The target is a siphovirus Gp157 family protein from Commensalibacter.

Target sequence: MAMHDTDIDSFLKEKHNDLIKPIFNEYVQIMKREDMPDDHRLAESVYTLNRFVGAIKSFTELAKLKLTENMQKDGVLSYKTKDLTVSLVSPVPSCIISDPDIISRQHPELMSPPKPDKTEIAKRLRKGEEINGAYLNNGGPPILRITPVSKNTNPYAGENSHEQ

Starting minibinder sequence: MSTAKIMKLMETLMKMTLEEVEAAYERLLKTNIFEHDGFTLEITPDVSEEMALAALLFVKSMVEYKRDQAS

All structures and effects here are computed predictions, without experimental confirmation.

Trial 1 makes the substitutions Glu50Val/Glu64Asp in binder helix 3, where Glu50 rests against target Lys57 and Glu64 grazes target His16 and Lys21. The predicted effect on binding is about nil, so the starting design remains the running best. Val50 only brushes target Val53, Ile56 and Lys57, and Asp64 brushes His16, suggesting that neither position contributes much.

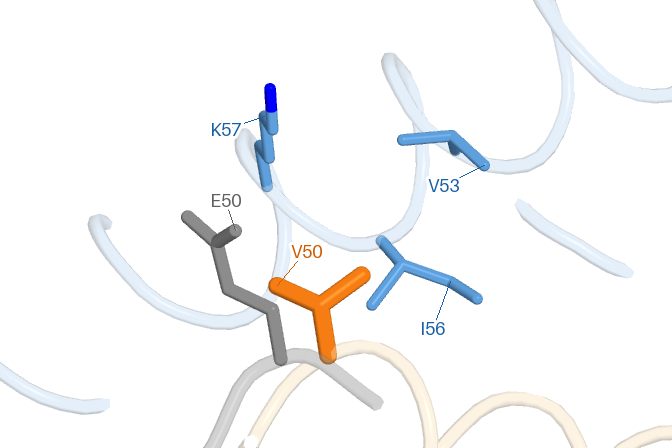
Glu50Val beside target Val53, Ile56 and Lys57, with the old side chain gray, the new one orange and target residues blue. In every panel, a dashed line is a polar contact in that particular model; a bond that most other predictions lack is treated as absent in the text.

Trial 2, Asp68Glu, lengthens a helix 3 side chain that forms a salt bridge with target Lys21. The variant is predicted to bind about as tightly as the running best and is not kept. Glu68 makes the same bridge, so either acid apparently reaches the lysine.

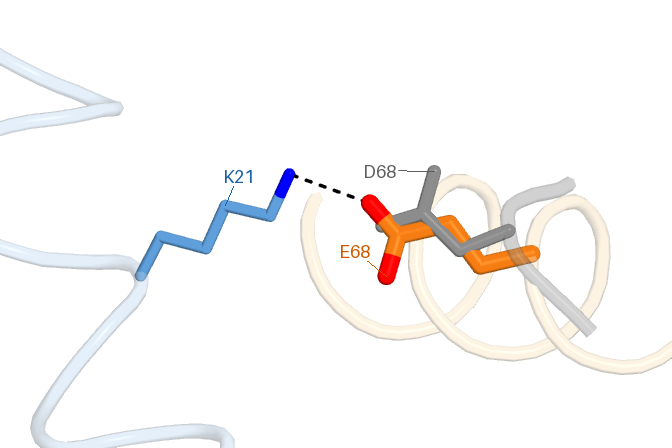
Asp68Glu beside target Lys21.

Trial 3, Met14Leu, changes a helix 1 residue lying against target Val28 and Lys32. The change is modelled as affinity-neutral and is set aside. Leu14 only skims target Val28, Met31 and Lys32, while binder Met7 gains contact with target Met31 and binder Phe58 loses target Leu49. These shifts may roughly cancel.

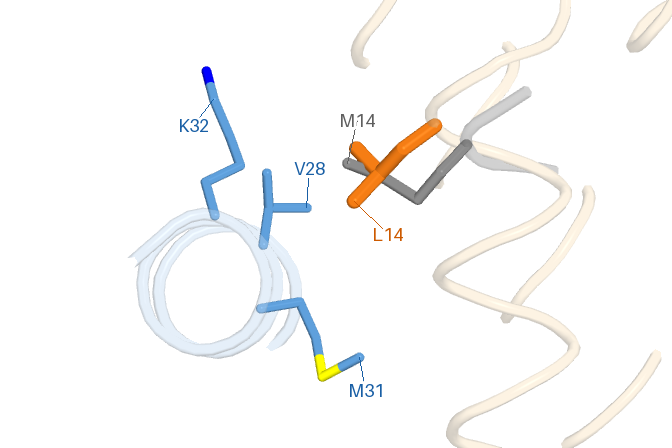
Met14Leu beside target Val28, Met31 and Lys32.

Trial 4, Glu50Tyr, puts an aromatic ring where glutamate meets target Lys57. Incorporating it is not expected to alter affinity much, and the running best stands. Tyr50 touches both Lys57 and Thr60 of the target, but extra contact with these polar residues seems to be worth little.

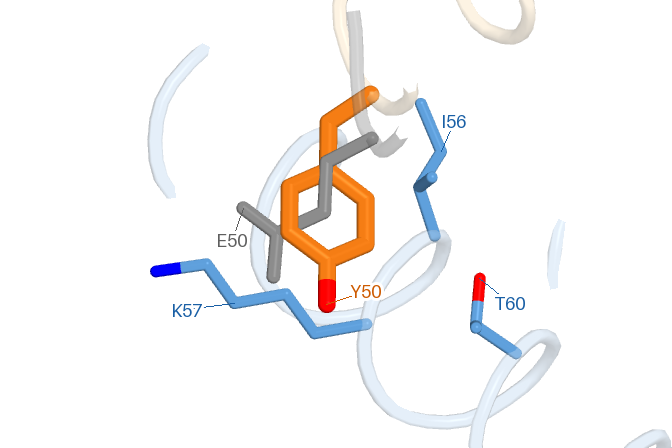
Glu50Tyr beside target Ile56, Lys57 and Thr60.

Trial 5, Glu50Phe/Met62Val, replaces that same glutamate and a helix 3 methionine that leans on target Phe24. The prediction is a weaker interface, and the pair is dropped. No reliable bound arrangement emerges. Since position 50 tolerates valine and tyrosine, the shorter side chain at 62 is the likelier cause, although it is not tested alone.

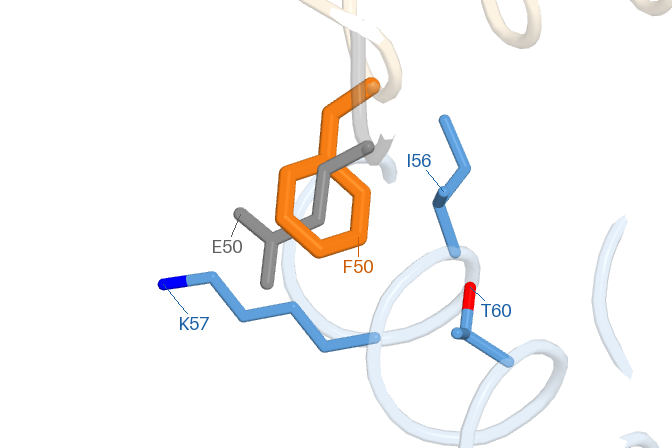
Glu50Phe beside target Ile56, Lys57 and Thr60.

Trial 6 is Met10Tyr/Asp68Trp. Met10, in binder helix 1, nestles among target Phe24, Tyr27, Val28 and Met31, while Asp68 pairs with target Lys21. Here the substitutions lower predicted binding and are discarded. The complex is too uncertain to read contacts from. Tyrosine may crowd a snug site, and tryptophan cannot form a salt bridge, so either could be responsible.

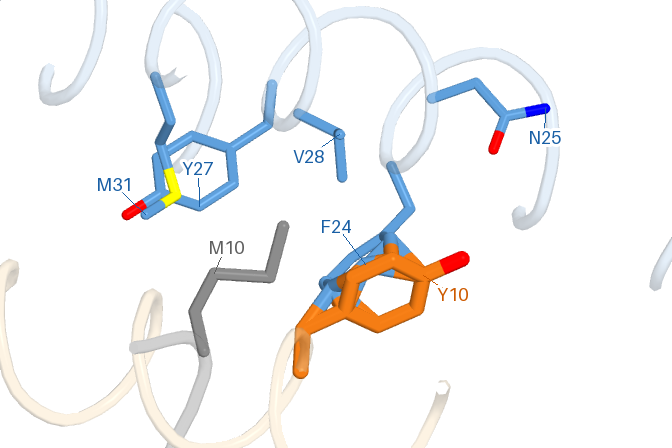
Met10Tyr beside target Phe24, Tyr27, Val28 and Met31.

Trial 7, Phe58Leu, trims a helix 3 residue that contacts target Phe24, Tyr27, Leu49 and Phe52. The computed effect on binding is strongly favorable, and this becomes the running best. Leu58 gives up Leu49 but keeps all three aromatic partners. Binder Met7, Met14 and Tyr65 gain contacts with target Val46, Met31 and Phe24, respectively. A smaller, still hydrophobic side chain probably lets both helices settle better against the target.

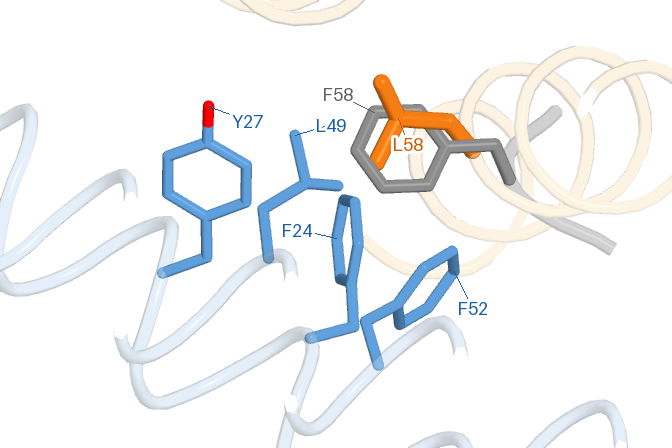
Phe58Leu beside target Phe24, Tyr27, Leu49 and Phe52.

Trial 8, Tyr65Ala, removes a helix 3 ring that lies against target Phe24 and Val28 and whose hydroxyl hydrogen-bonds to target Lys32. The variant is predicted to bind far more loosely than the running best, so Tyr65 stays. The binder cannot be placed with confidence, plausibly because alanine supplies neither the broad surface nor the hydrogen bond.

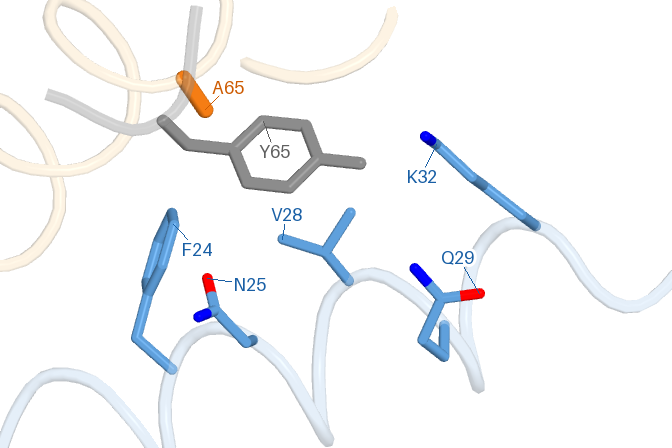
Tyr65Ala beside target Phe24, Val28 and Lys32.

Trial 9 repeats Glu50Tyr with Leu58 in place, where Glu50 only grazes target Val53 and Lys57. The modelled change is affinity-neutral and is not carried forward. Tyr50 again rests on target Lys57 and Thr60, a reminder that added contact need not improve a design.

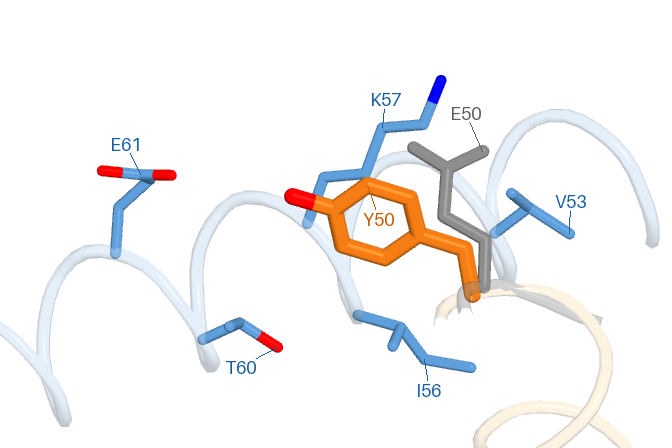
Glu50Tyr beside target Val53, Ile56, Lys57 and Thr60.

Trial 10 is Ile6Leu/Asp68Glu. Ile6, in binder helix 1, touches target Leu49, and Asp68 bridges to target Lys21. Incorporating both is expected to boost affinity, and they join Leu58 in the running best. Each new residue keeps the same partner, and binder Met7 loses target Ser45, so the contacts do not explain the gain. The neutral result for Asp68Glu in trial 2 hints at Leu6, but comes from a different background.

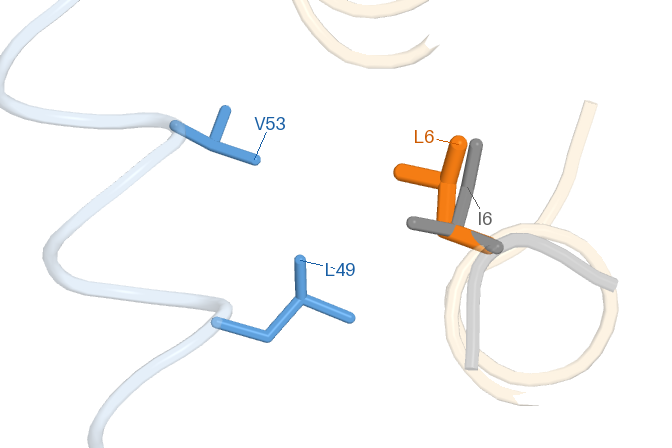
Ile6Leu beside target Leu49 and Val53.

Trial 11 is Met14Val/Leu58Phe. Binder Met14 now covers target Val28, Met31 and Lys32, and Leu58 sits among target Phe24, Tyr27 and Phe52. The prediction is a much weaker interface, and neither substitution is kept. Val14 scarcely reaches target Met31. Phe58 regains target Leu49, but binder Met7 and Tyr65 lose the contacts they gained in trial 7. Reversing that trial probably explains much of the loss, and the short valine may add to it.

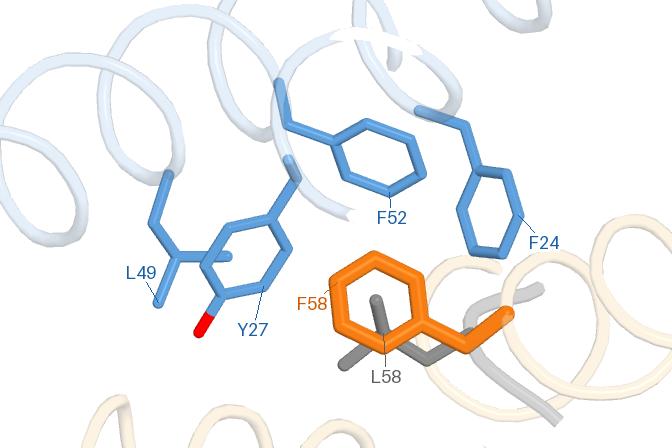
Leu58Phe beside target Phe24, Tyr27, Leu49 and Phe52.

Trial 12, Met7Phe, changes a helix 1 residue that reaches target Leu42, Val46 and Leu49. Here predicted binding falls sharply, so Met7 stays. Phe7 exchanges all three hydrophobic partners for target Ser45, although binder Thr3 picks up target Leu49. A rigid ring apparently cannot follow this surface as flexible methionine does.

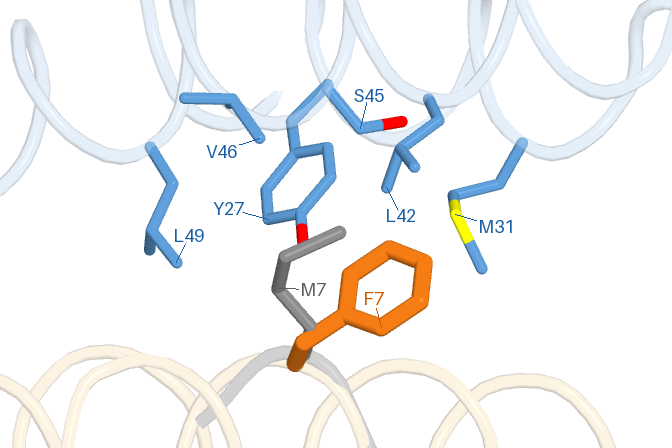
Met7Phe beside target Leu42, Ser45, Val46 and Leu49.

Trial 13, Met10Ser, puts a small polar residue where methionine contacts target Phe24, Tyr27, Val28 and Met31. The computed effect on binding is strongly unfavorable, and the variant is dropped. Ser10 hydrogen-bonds to Tyr27 and still touches Met31, but loses Phe24 and Val28. Binder Leu6, Glu11 and Leu58 also lose contacts. The hydrogen bond seems a poor trade for filling a hydrophobic site.

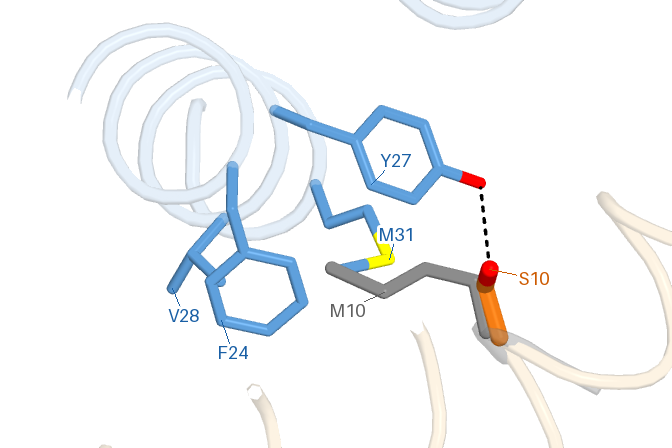
Met10Ser beside target Phe24, Tyr27, Val28 and Met31.

Trial 14, Met51Arg, places a charge at a helix 3 position touching target Val53. The variant is predicted to bind about as tightly as the running best, which is retained. Arg51 finds no consistent partner on the target, suggesting that the methionine contact is dispensable.

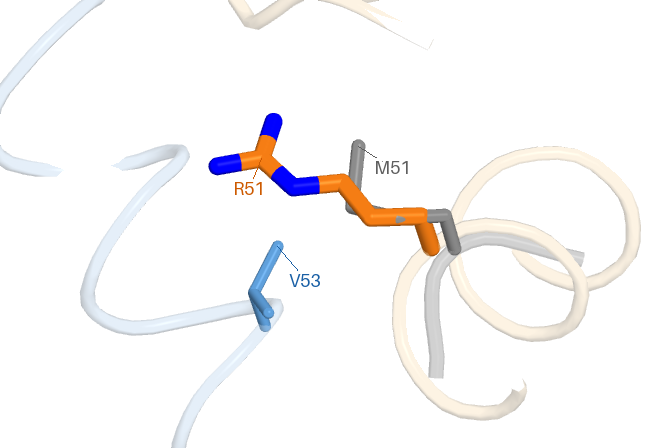
Met51Arg beside target Val53.

Trial 15, Leu58Asp, introduces an acid where leucine meets target Phe24, Tyr27 and Phe52. The change is modelled as greatly reducing affinity and is rejected. No dependable complex is obtained. Burying a charge among aromatic rings is probably costly, so the benefit of a smaller residue here appears to require that it stay hydrophobic.

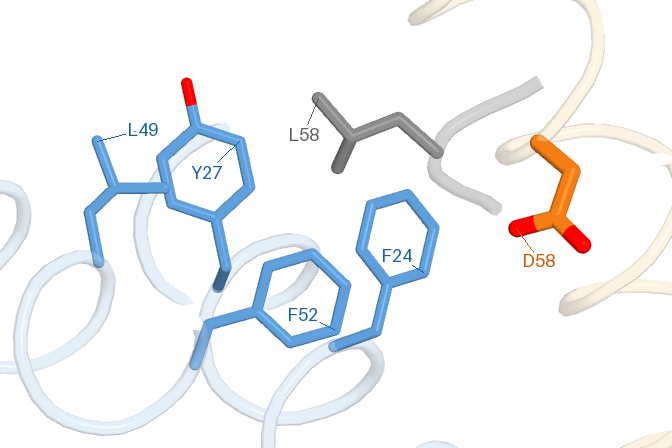
Leu58Asp beside target Phe24, Tyr27, Leu49 and Phe52.

Trial 16 is Met14Thr/Glu49Pro. Binder Met14 spans target Val28, Met31 and Lys32, while Glu49, in binder helix 3, has no lasting target contact. Incorporating the pair is expected to reduce affinity greatly, and the running best stands. Thr14 retains only target Met31, and Pro49 still has no steady partner. Lost reach at 14, disturbance of the helix by proline, or both could account for the result.

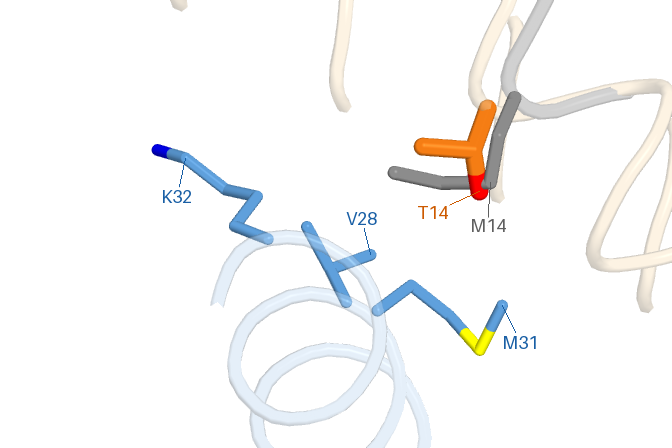
Met14Thr beside target Val28, Met31 and Lys32.

Trial 17, Ser61Asn, enlarges a polar helix 3 residue that sits against target Phe24. Here the substitution raises predicted binding and enters the running best. Asn61 keeps that contact and hydrogen-bonds to target His16, while binder Leu57 gains target Ile20. Both interactions appear in the starting design too, so the longer amide may recover what serine no longer supports in this background.

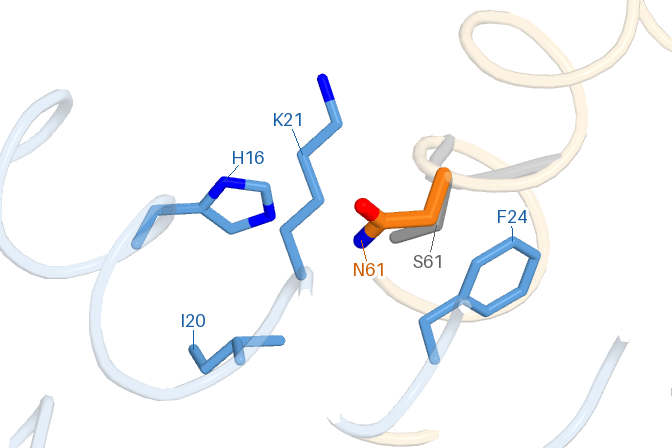
Ser61Asn beside target His16, Ile20, Lys21 and Phe24.

The best design overall carries Ile6Leu/Phe58Leu/Ser61Asn/Asp68Glu. It is predicted to bind far better than the start, with a confidently modelled interface.

Final sequence: MSTAKLMKLMETLMKMTLEEVEAAYERLLKTNIFEHDGFTLEITPDVSEEMALAALLLVKNMVEYKREQAS

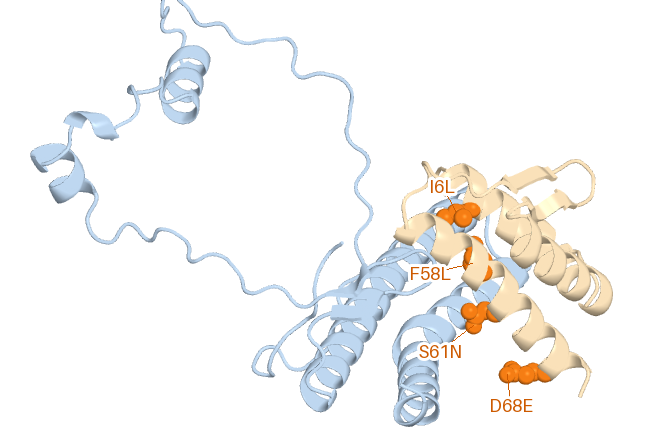
The final complex, with the target pale blue, the binder pale orange and side chains that differ from the start shown as orange spheres.

Against this target, the predictions favor a well-fitted hydrophobic face on binder helices 1 and 3. Position 58, facing target Phe24 and Phe52, does much better with leucine than with phenylalanine or aspartate. Flexible methionines suit position 7, against target Leu42 and Val46, and position 10, among target Phe24, Tyr27, Val28 and Met31. Leucine at 6 and methionines at 14 and 62 complete the face, although the evidence for them comes from paired substitutions, and 14 also accepts leucine.

Around this core, the favored residues are tyrosine at 65, touching target Val28 and hydrogen-bonding to Lys32, asparagine at 61 for target His16, and an acid at 68 for target Lys21. Binder positions 50 and 51 appear tolerant and offer little gain. The predictions argue against phenylalanine at 7 or 58, a very small side chain at 10 or 65, and an acid buried among the target's aromatic rings.